# Mutating a minibinder against a Cystobacterineae response regulatory domain-containing protein

The target was a response regulatory domain-containing protein from Cystobacterineae.

Target sequence: MSEIENKIRVLVVDDDVDQLMLVERTLHSYGFEIRTHRSSLGVSNLVRTVMPDLVLLDVNIPALSGDKVLALARNQAPSTTRFILYSASDEARLRSLSLASGADGYISKSVQGESLARKLISIYKKSRLPAASAR

Starting binder sequence: SPEAEKVKKMLRKVMGKVNELSNGEKEKYLKAMAKALEKAGSDPKKIMEVAYDLRDISGAVEKELAEKKAAQ

Structure prediction before any mutation:
Amino acid sequence: MSEIENKIRVLVVDDDVDQLMLVERTLHSYGFEIRTHRSSLGVSNLVRTVMPDLVLLDVNIPALSGDKVLALARNQAPSTTRFILYSASDEARLRSLSLASGADGYISKSVQGESLARKLISIYKKSRLPAASAR
Amino acid sequence: SPEAEKVKKMLRKVMGKVNELSNGEKEKYLKAMAKALEKAGSDPKKIMEVAYDLRDISGAVEKELAEKKAAQ
């Protein structure tokens, strides 16, 4: 089974249109394949059908909170999909939500542009390392 | 229609779970259910999306109930 260099596929979930446009533009410029979604509803179906490598999920979405959505959507995604909470909340709160939801990572919304792309690539690459070589 | 009957069954199931929550907790899930139902119409595909949304809401309620039980 060969690993050809494929675009990293990211589902970005956020009800803030300006935030979605910014993130989509940034990640596209760094070679990601992007799908956006503006609601906490329908995320589980999207992860099942799109089968993304990463899900970048805003915590503060109307209807269902992002941490609840993440826990539910994971059950519909391939085991290789990584879920990342993306929030303006302070570090302690975001860390706590990440642990409670079982997220694979968390990123502050203060992390934007190239820094965001680099963090996503790092999370993607870490998840693909054999456990024996991960430190 | 069969899609509408599935939504009605799922809605009944979700309401049963929501009623186990405290009044403060209920409100956000009732709002989520209302939001999901806004898509309901005559299009079978949209009706099935409602059923999927209700399934997710049910799962979120179940998770919240389990968290409360673990905290006791």
């Amino acid at each position: 089974m060969s690993e050809i260099e494929n675009k990293i596929r990211v589902l970005v979930v956020d009800d803030d249109v300006d935030q979605l446009m910014l993130v989509e533009r940034t990640l596209h410029s760094y070679g990601f394949e992007i799908r956006t979604h503006r609601s906490s509803l329908g995320v589980s179906n999207l992860v099942r059908t799109v089968m993304p490598d990463l899900v970048l999920l805003d915590v503060n979405i109307p209807a269902l909170s992002g941490d609840k959505v993440l826990a539910l959507a994971r059950n519909q995604a391939p085991s290789t999909t990584r879920f990342i909470l993306y929030s303006a909340s302070d570090e302690a709160r975001l860390r706590s939500l990440s642990l409670a939801s079982g997220a694979d990572g968390y990123i502050s919304k203060s992390v934007q542009g190239e820094s965001l792309a680099r963090k996503l690539i790092s999370i993607y690459k870490k998840s693909r390392l054999p456990a024996a070589s991960a430190r | 229609s069969p899609e509408a009957e599935k939504v009605k069954k799922m809605l009944r199931k979700v309401m049963g779970k929501v009623n186990e929550l405290s009044n403060g907790e209920k409100e956000k899930y009732l709002k989520a259910m209302a939001k999901a139902l806004e898509k309901a119409g005559s299009d079978p595909k949209k009706i099935m999306e409602v059923a999927y949304d209700l399934r997710d809401i049910s799962g979120a309620v179940e998770k919240e109930l389990a968290e409360k039980k673990a905290a006791q």

Every structure and binding effect described here was computed rather than measured.

## Design 1: Gly16→Asp and Glu49→Gly

As a variant of the starting binder, the first parent, the design with Gly16→Asp and Glu49→Gly was predicted to bind more weakly. Neither Gly16 in helix 1 nor Glu49 in helix 3 had steadily touched the target, yet the variant could not be placed reliably. Glycine may have destabilized helix 3, but the contacts offered no explanation.

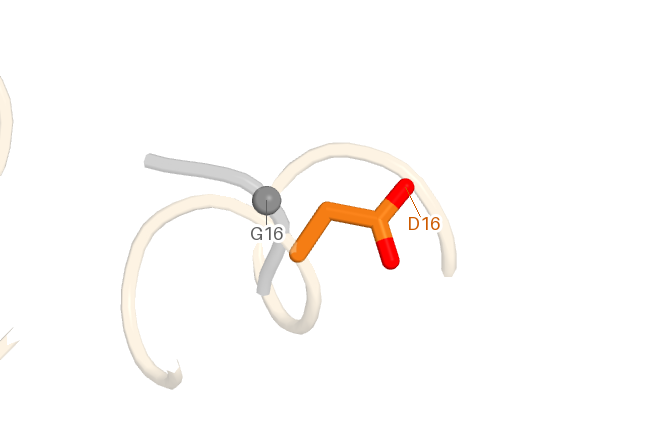
Binder Gly16→Asp, with the old side chain gray and the new one orange; target residues, blue in close-ups, are too distant to appear here. Here and below, any dashes link polar atoms that lie close in one sampled model; some don't hold up in repeat predictions, and the text doesn't count them.

## Design 2: Asp56→His and Ile57→Lys

For this binder, Asp56→His with Ile57→Lys hindered predicted binding, so the parent was kept. In helix 3, Asp56 had hydrogen-bonded to target Ser44, and Ile57 had rested against target Leu41 and Leu64. The variant's position on the target was uncertain. Losing the hydrogen bond or bringing a charge near two leucines could each have been costly.

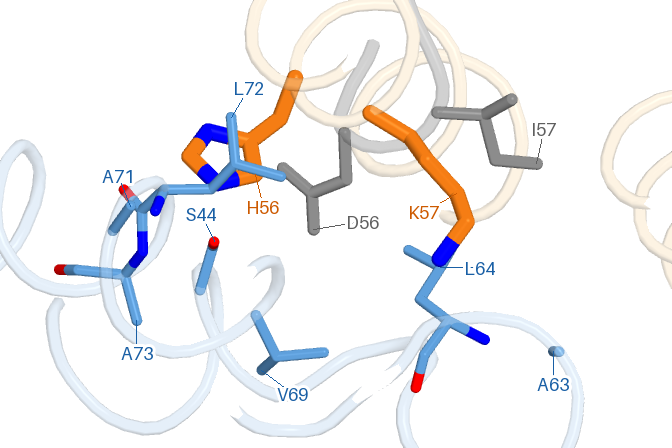
Asp56→His and Ile57→Lys laid onto the parent's pose, near target Ser44, Ala63, Leu64 and Leu72.

## Design 3: Lys26→Tyr and Ala66→Lys

The binder bearing Lys26→Tyr and Ala66→Lys far outperformed the parent in the predictions and became the new parent. Lys26 in helix 2 had lacked a steady partner, whereas Tyr26 lay against target Leu64, a nonpolar surface suited to an aromatic ring. Position 66 in helix 3 made no lasting contact before or after, so tyrosine was the likelier contributor, although it was not tested alone.

The binder also shifted. Its Lys28 reached target Ala63, and its Tyr29 reached target Ser40 and Leu41. Meanwhile, its Lys35 and Ile57 left target Leu41, and its Lys63 left target Ala71.

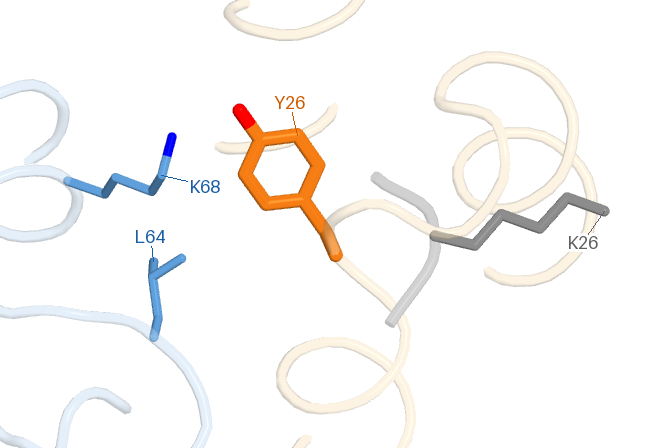
Lys26→Tyr beside target Leu64 and Lys68, with the old binder laid onto the new pose.

## Design 4: Asp53→Glu and Ile57→Phe

Two mutations were made in helix 3, Asp53→Glu and Ile57→Phe, and the predicted outcome was a decline in binding. Like the aspartate, Glu53 touched target Leu41 and hydrogen-bonded to the backbone of target Gly42. Like the isoleucine, Phe57 met target Leu72. Binder Met33 replaced Ala32 against target Leu41, and binder Asp56 reached target Gln76. These contacts did not explain the decline.

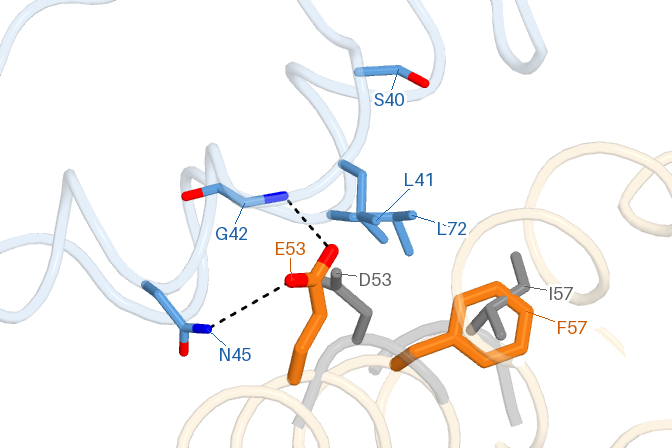
Asp53→Glu and Ile57→Phe, with target Leu41, Gly42 and Leu72.

## Design 5: Ala32→Val and Asp56→Asn

As a variant of Design 3, the binder with Ala32→Val and Asp56→Asn was predicted to be weaker. Position 32 in helix 2 stayed against target Leu41. Asn56 kept the hydrogen bond to target Ser44 and added others to target Gln76 and the backbone of target Leu72, but the neutral amide gave up the salt bridge to target Arg48. That charge pair may have been worth more than the added bonds.

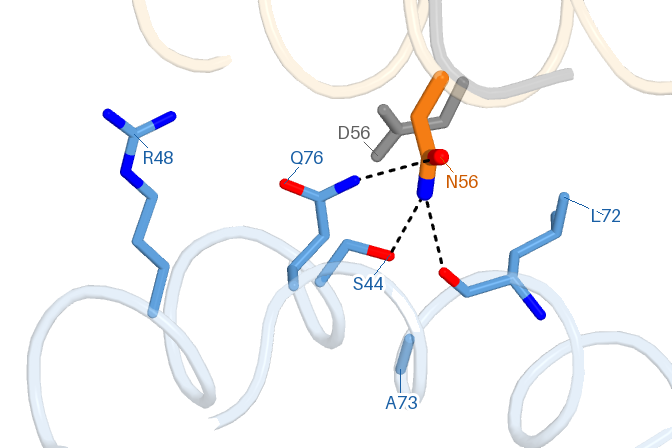
Asp56→Asn among target Ser44, Arg48, Leu72 and Gln76.

## Design 6: Lys39→Glu and Glu49→Gly

Together, Lys39→Glu and Glu49→Gly hindered modelled binding. Position 39 in helix 2 had no stable target contact with either charge, while Gly49 lost the glutamate's faint touch on target Asn45. The salt bridge from binder Asp56 to target Arg48 also disappeared, suggesting an indirect cost.

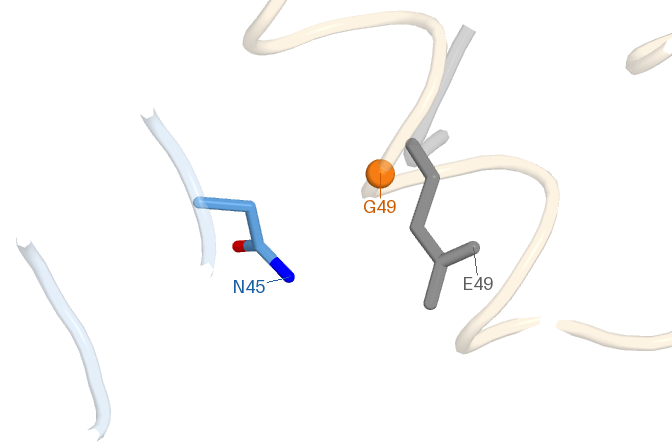
Glu49→Gly near target Asn45.

## Design 7: Tyr29→Leu and Tyr52→Glu

The binder bearing Tyr29→Leu and Tyr52→Glu was predicted to underperform the parent by a wide margin. Tyr29 in helix 2 had contacted target Ser40, Leu41, Ala63 and Leu64, with a hydrogen bond between its backbone and that of target Ala63. Tyr52 in helix 3 had only grazed target Arg48. No dependable binding arrangement emerged, plausibly because leucine could not cover the surface spanned by the Tyr29 ring.

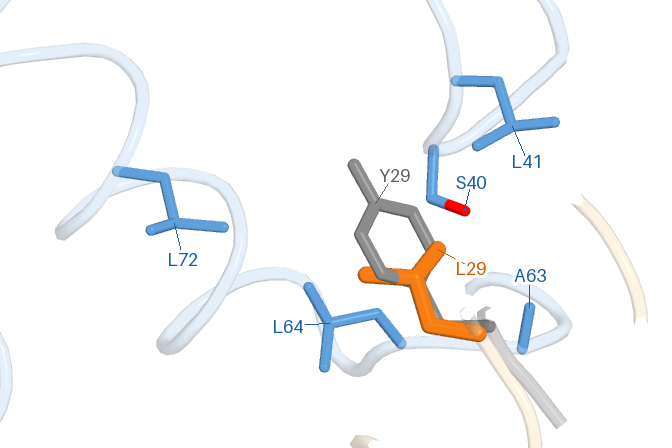
Tyr29→Leu, with target Ser40, Leu41, Ala63 and Leu64.

## Design 8: Tyr52→Gln and Asp56→Gln

The parent received Tyr52→Gln and Asp56→Gln, and computed binding declined. Gln52 turned a marginal contact with target Arg48 into a hydrogen bond. Gln56, however, leaned on target Gln76 and lost the aspartate's links to target Ser44 and Arg48, while binder Ile57 left target Leu72. A short, acidic side chain again seemed better suited to position 56.

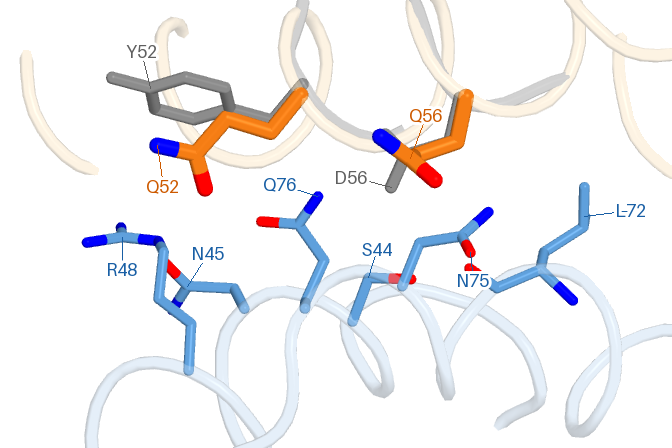
Tyr52→Gln and Asp56→Gln near target Ser44, Arg48, Leu72 and Gln76.

## Design 9: Ala36→Arg and Asp53→Ser

The variant with Ala36→Arg and Asp53→Ser was predicted to be a much weaker binder. Ala36 in helix 2 had just brushed target Leu41, while Asp53 had sat against that leucine and bonded to the backbone of target Gly42. The variant's placement was unreliable. Arginine may have crowded the leucine, or serine may have been too short to replace the aspartate.

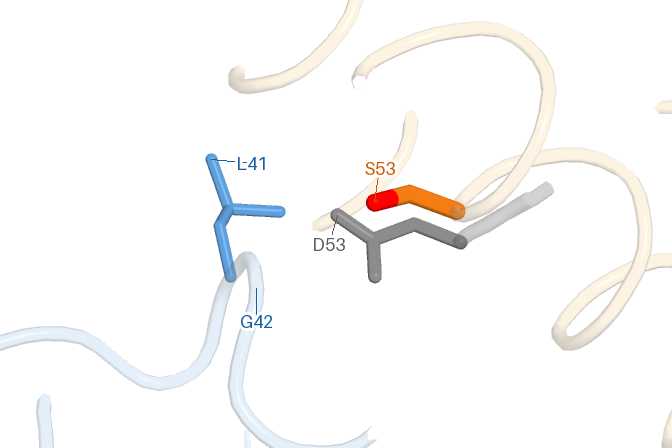
Asp53→Ser laid onto the parent's pose, beside target Leu41 and Gly42.

## Design 10: Tyr29→Met and Ile57→Gln

For this binder, Tyr29→Met with Ile57→Gln severely hindered predicted binding. The pair removed both the ring that spanned target Leu41 and Leu64 and the nonpolar side chain on target Leu72, leaving no convincing model of the complex. Methionine, like leucine, appeared a poor substitute for Tyr29, although the polar Gln57 could have shared the blame.

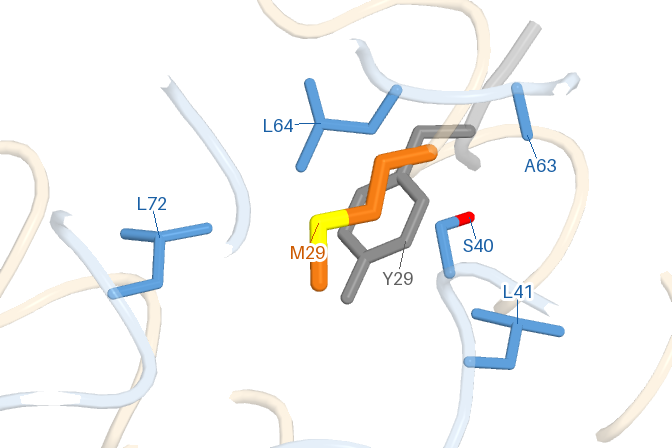
Tyr29→Met, with target Ser40, Leu41, Ala63 and Leu64.

## Design 11: Lys28→Arg and Ala32→Arg

The binder bearing Lys28→Arg and Ala32→Arg fell far below the parent in computed binding. In helix 2, Arg28 preserved the contact with target Ala63, and Arg32 touched that residue as well as target Leu41, the alanine's partner. Binder Ile57 lost target Leu72. A bulky, charged group at position 32 may have been a poor match for this nonpolar patch.

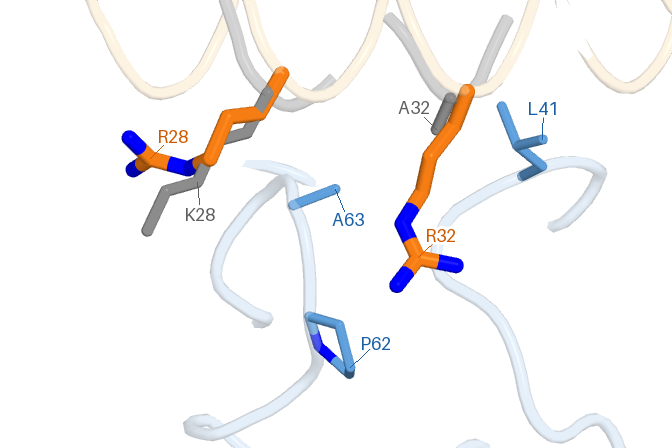
Lys28→Arg and Ala32→Arg beside target Leu41, Pro62 and Ala63.

## Design 12: Pro2→Met and Glu49→Gly

With Pro2→Met and Glu49→Gly introduced, the predicted outcome was a decline. Position 2 in helix 1 had no steady partner in either form, and Gly49 again dropped the light contact with target Asn45. Binder Ile57 parted from target Leu72, perhaps because glycine loosened helix 3.

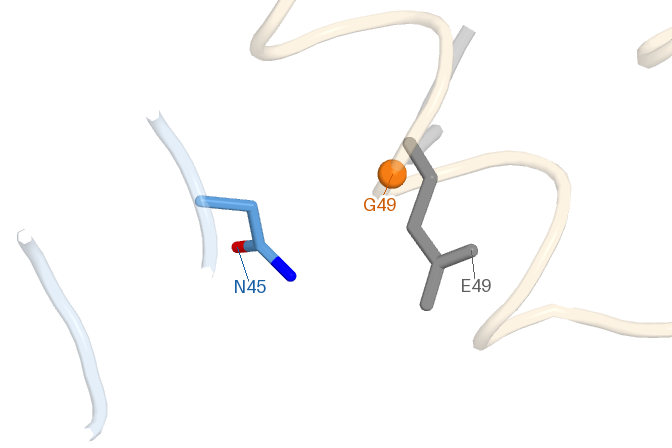
Glu49→Gly, shown with target Asn45.

## Design 13: Lys28→Tyr and Ala60→Ile

As a variant of Design 3, still the parent, the binder with Lys28→Tyr and Ala60→Ile was predicted to be far weaker. Tyr28 stayed on target Ala63, and Ile60 in helix 3 settled against target Leu72, which alanine had scarcely reached. The contacts did not account for so large a loss.

Binder Glu25 also gained contacts with target Leu64 and Ser65, as it had in Designs 5, 6, 8, 11 and 12. None of these was carried forward, so added contacts alone were a poor guide.

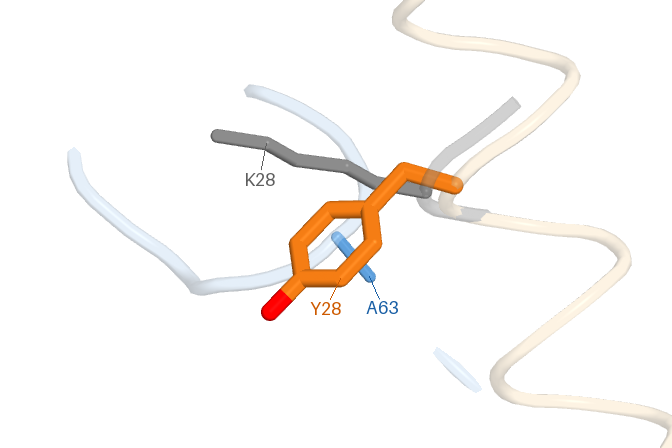
Lys28→Tyr next to target Ala63.

## Design 14: Ile57→Phe and Ala60→Phe

Together, Ile57→Phe and Ala60→Phe helped predicted binding, and this design became the parent. Phe57 maintained the contact with target Leu72. Where Ala60 had only skimmed that leucine, Phe60 spread across target Lys68, Ala71 and Leu72, probably covering nonpolar surface beyond a methyl group's reach.

Elsewhere, binder Tyr26 gained a hydrogen bond to target Lys68, binder Met33 met target Leu41, and binder Asp56 nestled against target Ser44. Binder Asp53 lost its bond to target Gly42. Phe57 had accompanied a decline in Design 4, which pointed toward Phe60 or the two rings together as the source of the gain.

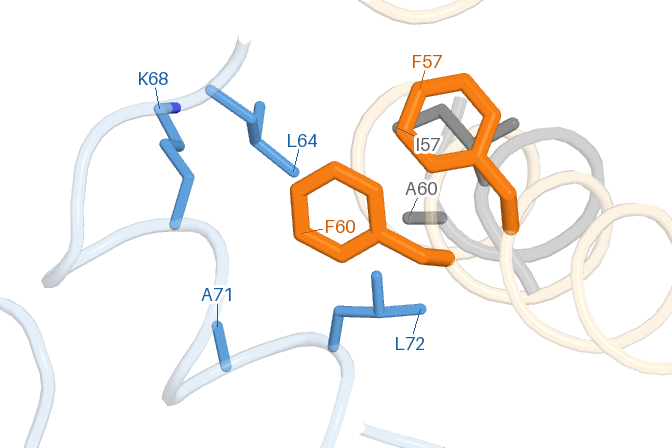
Ile57→Phe and Ala60→Phe, with target Leu64, Lys68, Ala71 and Leu72.

## Design 15: Gly16→Asp and Glu49→Gly

The binder bearing Gly16→Asp and Glu49→Gly performed about like its parent in the predictions and was not adopted. Position 16 still lacked a steady partner, and position 49 lost only its slight touch on target Asn45. The same pair had been harmful in Design 1, so its effect depended on the parent.

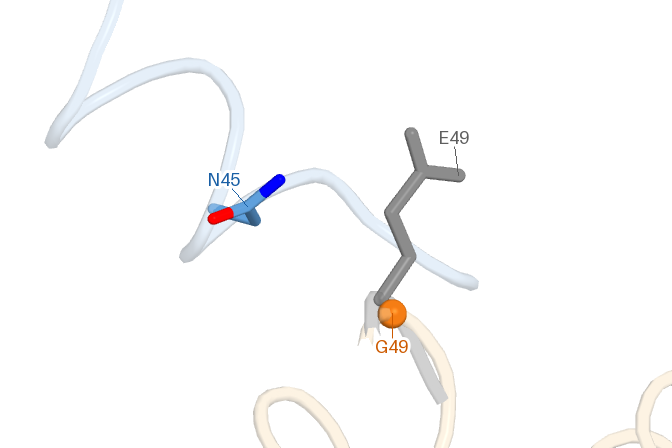
Glu49→Gly in the vicinity of target Asn45.

## Design 16: Phe57→Ile and Phe60→Val

Design 14 was given Phe57→Ile and Phe60→Val, and the computed outcome was a steep decline in binding. Both smaller residues still touched target Leu72, but Val60 did not reach target Lys68 or Ala71. Binder Tyr26, Tyr29 and Met33 also lost contacts with target Lys68, Ala63 and Leu41, respectively. Nonpolar character alone was apparently insufficient, and the rings may have helped seat helix 2 as well.

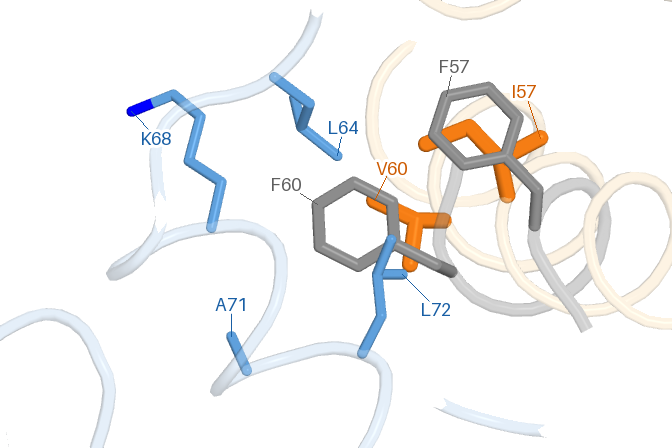
Phe57→Ile and Phe60→Val, with target Leu64, Lys68, Ala71 and Leu72.

## Design 17: Arg55→Ile and Asp56→Pro

The variant with Arg55→Ile and Asp56→Pro was predicted to bind far more weakly than the parent. Ile55 removed a positive charge near target Arg48 and lightly touched target Gln76. Pro56 lay against target Leu72 and Gln76 but gave up the bonds to target Ser44 and Arg48. Binder Tyr26 and Phe60 both lost target Lys68. These losses, along with proline's tendency to distort helices, probably outweighed any relief of repulsion.

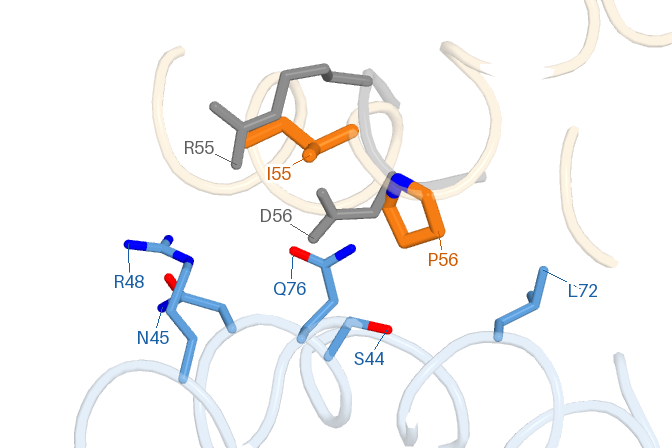
Arg55→Ile and Asp56→Pro near target Ser44, Arg48, Leu72 and Gln76.

## Design 18: Tyr26→Lys and Phe60→Ala

For this binder, Tyr26→Lys with Phe60→Ala greatly hindered modelled binding. Lys26 kept neither of the tyrosine's contacts with target Leu64 and Lys68. The binder shifted, leaving Ala60 on target Leu64, away from the patch the ring had covered, and bringing Phe57 onto target Ser40, Leu41 and Leu64. The retained Phe57 and Lys66 could not compensate for the joint loss of the two rings.

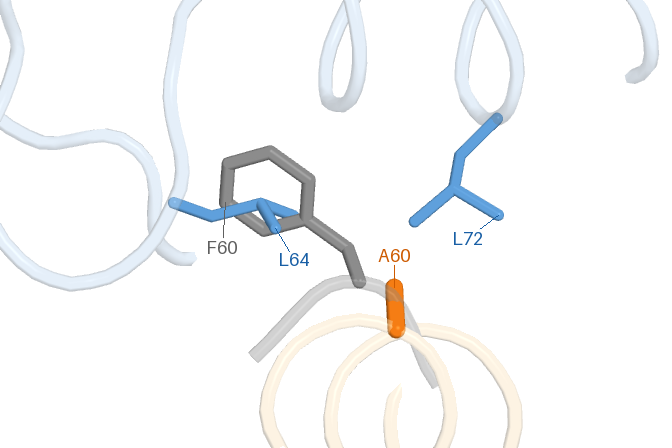
Phe60→Ala near target Leu64 and Leu72, with the old binder laid onto the new pose.

## The final design

Design 14 was the best overall, with far better predicted binding than the starting binder and a confidently modelled interface. It carried Lys26→Tyr, Ile57→Phe, Ala60→Phe and Ala66→Lys.

Final binder sequence: SPEAEKVKKMLRKVMGKVNELSNGEYEKYLKAMAKALEKAGSDPKKIMEVAYDLRDFSGFVEKELKEKKAAQ

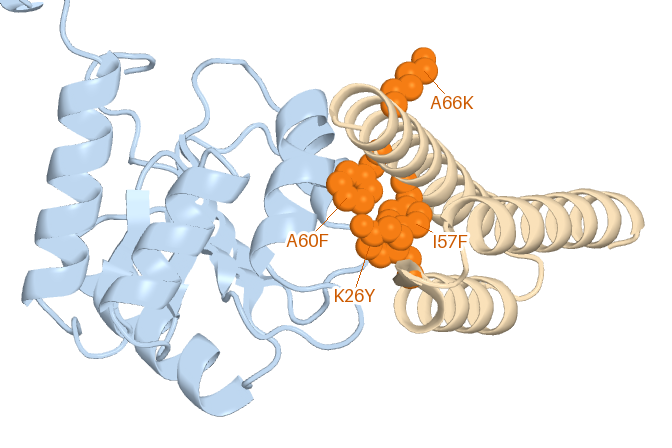
The whole final complex, with the target pale blue, the binder pale orange and the side chains that differ from the start as orange spheres.

## What this target wants from a binder

The predictions favored aromatic side chains over the target's leucine-rich surface, although paired mutations left each residue's share an inference. In binder helix 2, Tyr26 covered target Leu64 and bonded to target Lys68, while Tyr29 spanned target Ser40, Leu41, Ala63 and Leu64, supported by binder Lys28 and Met33. In helix 3, Phe57 and Phe60 shared target Leu72, with Phe60 extending to target Lys68 and Ala71.

Beside this patch, the predictions favored a short acid at binder position 56 to engage target Ser44 and Arg48. Binder Glu64 added a salt bridge to target Lys68, though it was never varied.

They disfavored designs that replaced the rings at binder positions 26, 29 or 60, put lysine or glutamine at 57, substituted Asp53 or Asp56, or placed arginine at 32 or 36 near target Leu41. Glycine at 49 and proline at 56, both within helix 3, never appeared in an improved design.